Researcher: The target is a bacterial bifunctional deaminase-reductase C-terminal domain-containing protein, possibly just one domain of it: MAPHRPDRPDDPAAATAGTQAPQGRATWGFTASLDGFITGPEHDMAWLEACPPMGGEVVARLAEPVGVIISGRRGYDAAVAQAAERGELTSEAYGGAWDGVEIVLTHRPEELAGDPSVTALDVDVAEAIRRAHELADGKDVQIISADIARQTLELDLVDELQIFSAPVMLGDGTRAFSAPGGRRIDWELVGTIPGAEAGFGRLYRPRGTAGSGAAAGSSGAG

The starting design is a 66-residue minibinder: MKIKLAKVNAEDVEKGKDIVKSSDGIEYNLTGVIIAKKETEDYTTYDANLTLEDGDIVVIKAKKKK

This is the structural model for those sequences.
Amino acid sequence: MAPHRPDRPDDPAAATAGTQAPQGRATWGFTASLDGFITGPEHDMAWLEACPPMGGEVVARLAEPVGVIISGRRGYDAAVAQAAERGELTSEAYGGAWDGVEIVLTHRPEELAGDPSVTALDVDVAEAIRRAHELADGKDVQIISADIARQTLELDLVDELQIFSAPVMLGDGTRAFSAPGGRRIDWELVGTIPGAEAGFGRLYRPRGTAGSGAAAGSSGAG
Amino acid sequence: MKIKLAKVNAEDVEKGKDIVKSSDGIEYNLTGVIIAKKETEDYTTYDANLTLEDGDIVVIKAKKKK
């Protein structure tokens, strides 16, 4: 269903007659070490060389349902720097083949005005997610910043985790999820990701979604 | 503030038209708007952000196969 907004009325009449697509999923995907780190100390990412490569067809299939990506300013700056070092024409996610919108959350959106390949916003995470779902019009919203993902998790707004395991232990670095005092969130394994078996690619969704039988899985430590 | 995606014809952008029509039938004025051109192996894309007077943002995208 194509997005359609014929005008901007104060009256919600245009919205009540709509053919709006059902809301897609807000997703967060990451590769973690066996001991739960997504970066080494000082944001070291060199250990990812140990990861089994994913084929281009798998990458394209994972990107196809995504309509909007949300990144943070630090990730944006890093991607720009990396593209400049390599002499590449674009710093876009998925190598520029992807046909969606990238939102960059920053307190200084005017600094990114010269790069219209992204849409810079100074809004909180809850607002960013809400706007991203509207913009995605039934496609998924992918979060690619761990800090934004942590905040989204604390708001119970992450609908799916896409997790890959690298065959290394790091011993220190950035945890995939860290909440002072602890925060338990229960997940349900949906299945594996076809074509990503070497990295044990797998999907989880919140157990607290509609239709959860909450008591059935309380068997203890894993 | 609201954000909307508007897909427009890549050839109109390439020709430098000030006024472009999106697939939803709405016309947008690109005069003075920064337009980024990006190329991949298979595609040329154009991107722009248009801020309306009410503060709403229209994300302009155009794409064509090489």

Where do they meet?

Modeller: The binder's strands lie against target E92, the G96 to V101 stretch, the P116 to L121 stretch, and helical residues R131 and L135. The structures and outcomes I describe are all computed predictions, plausible but unverified by measurement.

Researcher: How's binding affected by N49->M in the binder?

Modeller: Very negatively, the predictions say. Binder N49, on strand 5, hydrogen-bonds to target T119 and the backbone of P116 and V118. With methionine, the binder cannot be placed reliably, so there are no new contacts to describe. Methionine lacks asparagine's amide, which suggests those bonds matter. The starting design remains the parent, the best design so far, on which the next step builds.

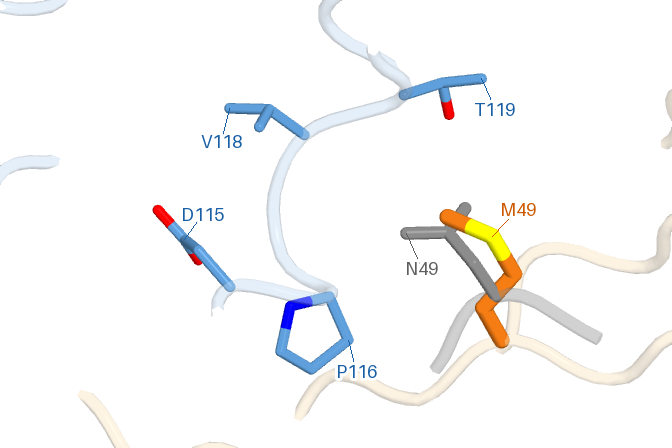
Binder N49->M, with the old side chain gray, the new one orange, and target D115, P116, V118 and T119 blue. Each close-up shows one of several predicted models, with close polar atoms joined by dashes; a bond that most other predictions lack is treated as absent in the text.

Researcher: Does T40->Y undermine what the parent already does well?

Modeller: No, it is predicted to build on it substantially. Binder T40, in a loop, rests against target G96. Tyrosine keeps that contact, extends over target E92 and G95, and hydrogen-bonds to S91. Glycines leave the backbone exposed, which probably suits a broad, flat ring. Y40 is carried forward.

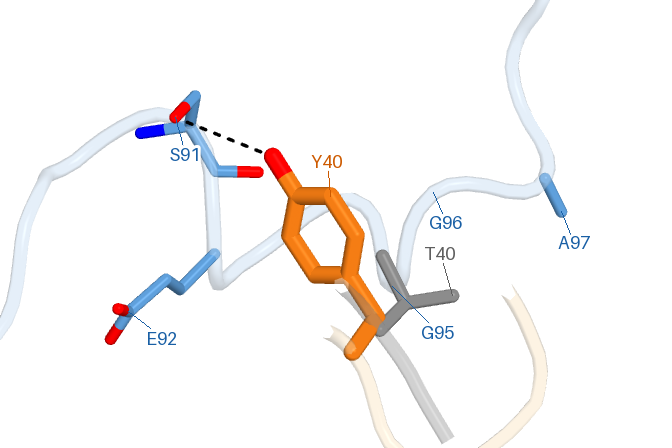
Binder T40->Y with target S91, E92, G95, G96 and A97.

Researcher: Say what K4->W does to the interaction with the target.

Modeller: Nothing notable; the modelled interaction holds. Binder K4, on strand 1, only grazes target L135. Tryptophan lies against R5 and P6 near the target's N-terminus, while binder L52 meets target P3 and binder D54 and D56 form salt bridges with target R5. These additions bring no clear benefit, perhaps because that terminal stretch is flexible. The parent keeps K4.

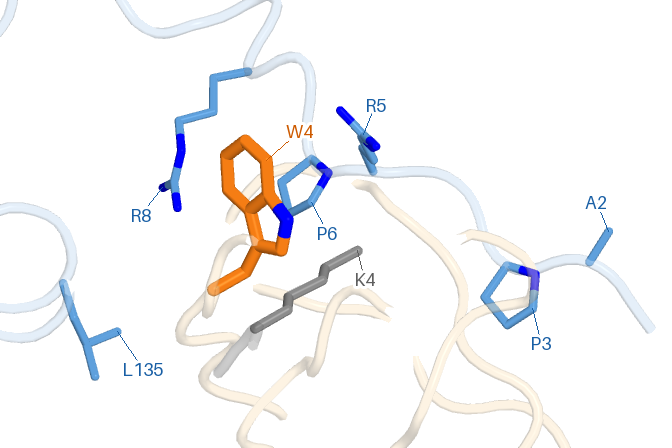
Binder K4->W with target A2, P3, R5, P6, R8 and L135.

Researcher: How would you describe the impact of K63->H on binding?

Modeller: Negative, as predicted here. Binder K63, on strand 6, hydrogen-bonds to the backbone of target G96 and A97. Histidine bonds to target D99 instead, and binder Y40 loses target G95. The shorter side chain may be unable to reach the same backbone oxygens. K63 stays.

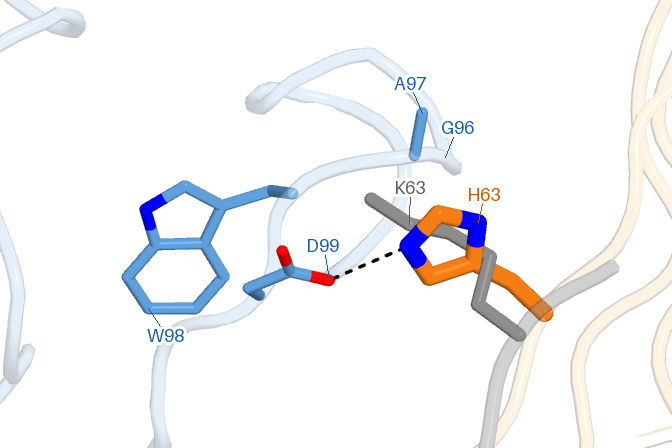
Binder K63->H with target G96, A97, W98 and D99.

Researcher: How's binding affected by K38->L?

Modeller: Negatively, in the prediction. Binder K38, on strand 4, hydrogen-bonds to target S117, which leucine merely brushes. Binder Y40 gains a hydrogen bond to target E92, apparently without compensating. A polar, positive side chain probably suits this spot near the acidic E92, and K38 is retained.

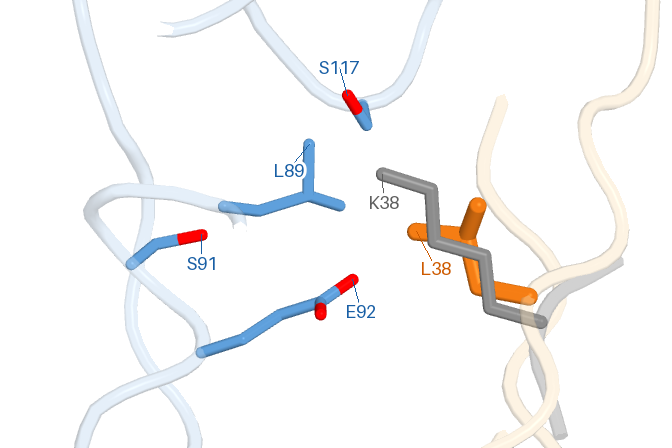
Binder K38->L with target L89, S91, E92 and S117.

Researcher: Does K63->S undermine what the parent does well?

Modeller: Yes, it badly undermines predicted binding. Serine gives up the lysine's bonds to the backbone of target G96 and A97 and hardly reaches D99. Despite some new contacts elsewhere, binder K38 also loses its bond to target S117, and binder Y40 loses target G95. Reach again seems important, and the parent is unchanged.

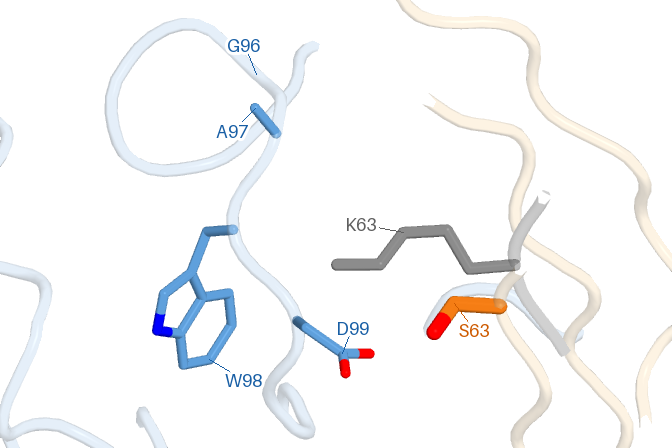
Binder K63->S with target G96, A97, W98 and D99.

Researcher: Say what K7->M does to the interaction.

Modeller: Very little; it is expected to hold. Binder K7, on strand 1, forms a salt bridge with target D99, whereas methionine only skims it. Meanwhile binder K38 settles against target E92, and binder K61 against D99. Either the bridge contributes little or those contacts offset its loss. The substitution is not kept.

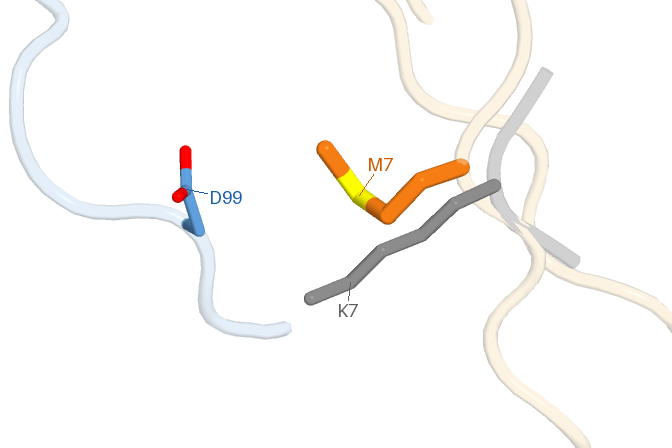
Binder K7->M with target D99.

Researcher: How would you describe the impact of D47->L?

Modeller: Positive, going by the predictions. On binder strand 5, both side chains sit against target S117. With leucine, binder A36 also meets S117, binder T45 meets target G96, and binder K61 bonds to the backbone of target W98. In exchange, binder I3 leaves target L121, and binder K38 and K63 lose their bonds to S117 and G96, respectively. Removing a negative charge may be what helps: aspartate is costly to bury, and in the starting design it lies near target E92. L47 joins Y40 in the parent.

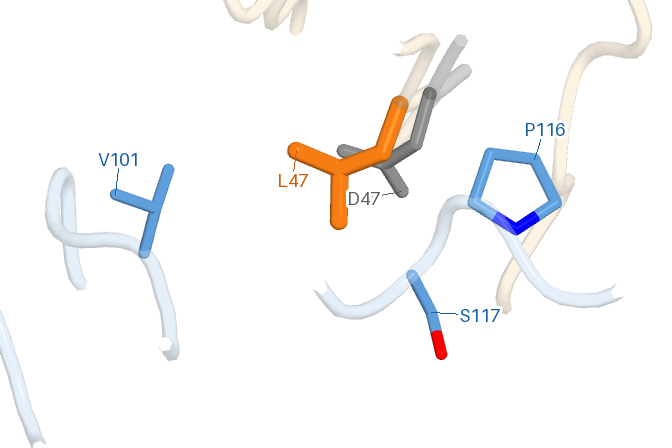
Binder D47->L with target V101, P116 and S117.

Researcher: How's binding affected by K61->H?

Modeller: It is predicted to suffer greatly. Binder K61, on strand 6, lies along target D99 and hydrogen-bonds to the backbone of W98 and G100. Histidine bonds only to D99's backbone, and binder Y40 and T45 lose target G95 and G96, respectively. The lysine may hold this whole target loop against the binder. It stays.

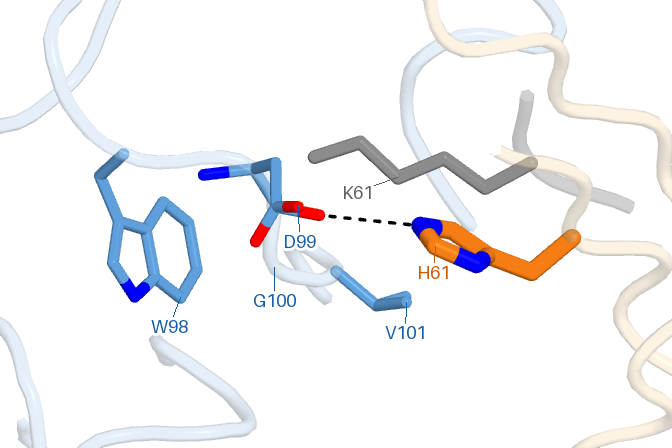
Binder K61->H with target W98, D99, G100 and V101.

Researcher: Does K63->Y undermine the parent's hold on the target?

Modeller: Yes, severely, as modelled. In this parent, binder K63 bonds to the backbone of target A97 and forms a salt bridge with D99. Tyrosine covers target G96, A97 and D99 and hydrogen-bonds to D99 and the W98 backbone, while contacts elsewhere reshuffle. Ample contact apparently cannot replace the charge and the A97 bond, which histidine and serine also lack. K63 remains.

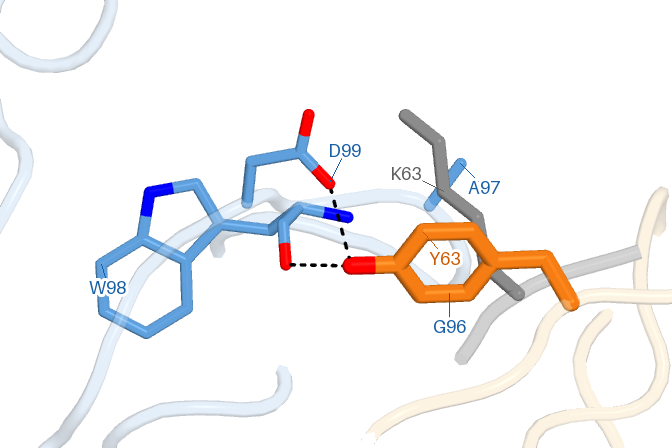
Binder K63->Y with target G96, A97, W98 and D99.

Researcher: Say what K61->I does to the interaction.

Modeller: It loosens the predicted interaction considerably. Isoleucine cannot make the lysine's bonds to the backbone of target W98 and G100, and it scarcely meets D99 and V101. Binder Y40 and T45 lose the same contacts as with histidine, and binder K63 loses its bond to target A97. That supports an anchoring role for K61, which is kept.

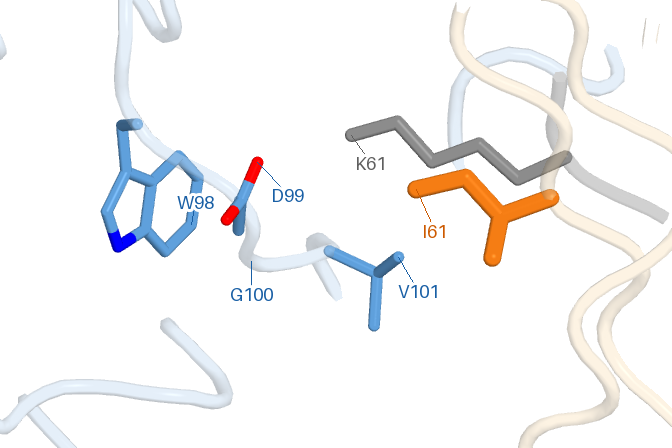
Binder K61->I with target W98, D99, G100 and V101.

Researcher: How would you describe the impact of V59->N on binding?

Modeller: The expected impact is strongly negative. Binder V59, on strand 6, nestles among target V101, T119 and L135. Asparagine keeps V101 and hydrogen-bonds to T119 but loses L135. Binder I3 shifts from target R131 toward T119 and L121, and binder M1 loses its backbone bond to R131. A polar amide probably fits this largely nonpolar patch poorly. V59 stays.

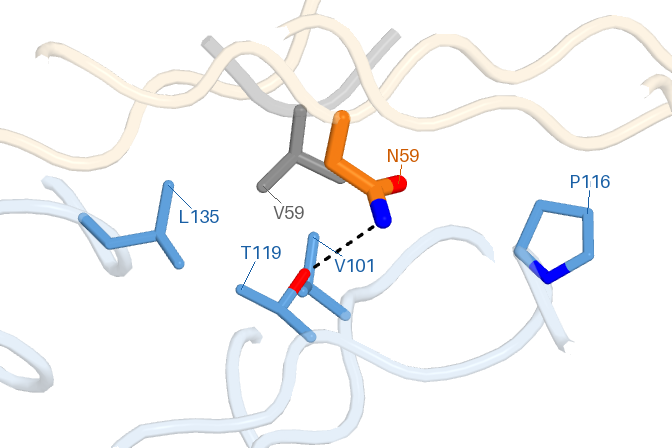
Binder V59->N with target V101, P116, T119 and L135.

Researcher: And how's binding affected by V59->H?

Modeller: Very negatively, by computation. Histidine touches target V101 and S117, giving up valine's contacts with T119 and L135. Binder M1 and I3 again lose interactions with target R131. The larger, polar ring seems not to settle where valine does, so the parent stands.

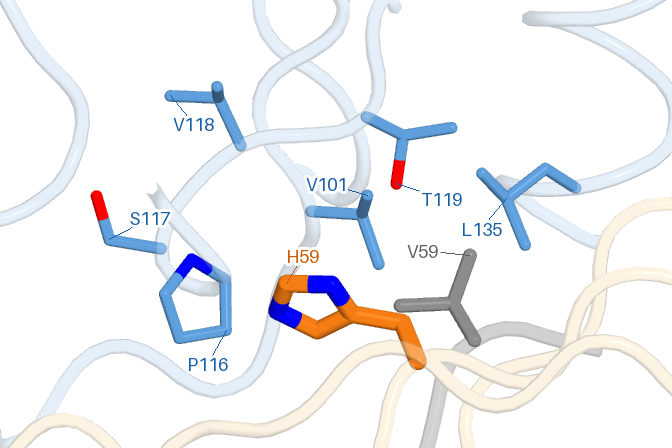
Binder V59->H with target V101, P116, S117, V118, T119 and L135.

Researcher: Does L47->I undermine what the parent does well?

Modeller: Yes, predicted binding falls sharply. Isoleucine keeps leucine's contact with target S117 and adds P116. Binder I3, L5 and N49 gain contacts too, so the contacts don't explain the result. Branching closer to the backbone might fit less comfortably, but that is a guess. L47 is retained.

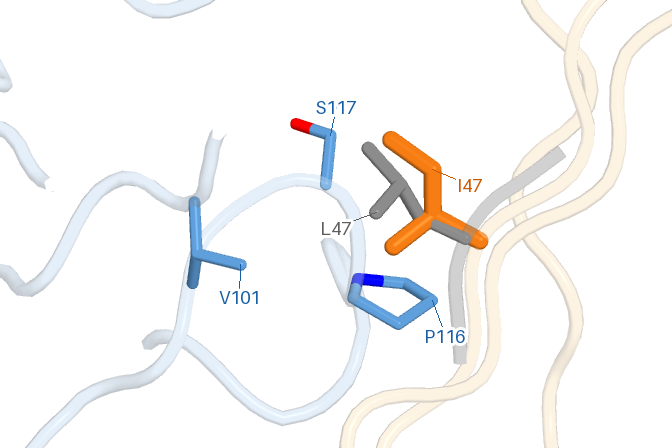
Binder L47->I with target V101, P116 and S117.

Researcher: Say what V59->T does to the interaction.

Modeller: It greatly loosens the modelled interaction. Threonine keeps target V101 and hydrogen-bonds to T119, but loses L135. Binder M1 loses its bond to target R131, and binder N49 sits less snugly against T119. Threonine is nearly valine's shape, so polarity is the likely problem, as it may be for asparagine and histidine. V59 stays.

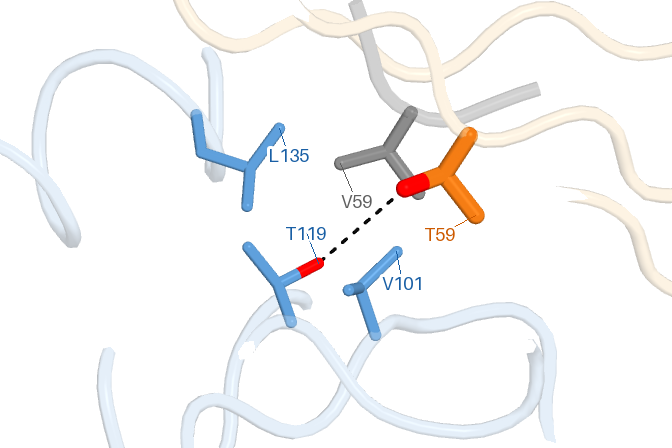
Binder V59->T with target V101, T119 and L135.

Researcher: Which design comes out best overall?

Modeller: The one carrying T40->Y + D47->L. It is predicted to bind far better than the starting design, with a confidently modelled interface. Its sequence is: MKIKLAKVNAEDVEKGKDIVKSSDGIEYNLTGVIIAKKEYEDYTTYLANLTLEDGDIVVIKAKKKK

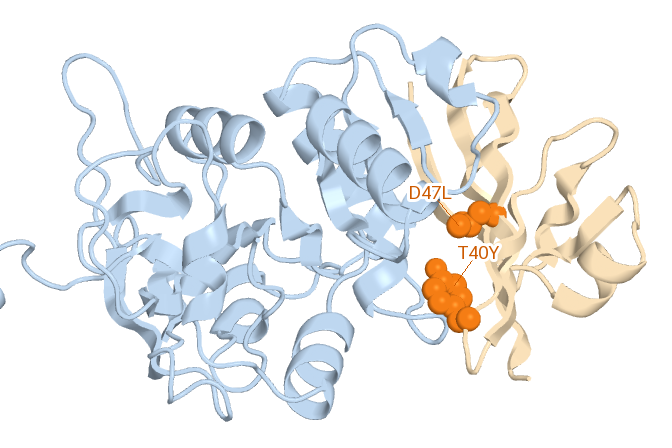
The whole final complex, with the target pale blue, the binder pale orange, and the side chains from T40->Y + D47->L as orange spheres.

Researcher: What does this target want from a binder?

Modeller: Along the target's G95 to G100 loop, the predictions favor a tyrosine at binder position 40 to cover the glycines, and lysines at 61 and 63 to reach backbone oxygens and D99. Near target E92, they favor lysine at binder 38. Against target S117 to T119, they favor leucine at binder 47 and a hydrogen-bonding asparagine at 49. Binder 59 does best as a small, nonpolar valine among target V101, T119 and L135. Binder positions 4 and 7 look more tolerant, though each has only one substitution to go on.

The predictions argue against trading the binder's lysines at 38, 61 and 63 for uncharged side chains, putting polar groups at 59, or using methionine at 49 or isoleucine at 47. Extra contacts alone are no reason to expect tighter binding.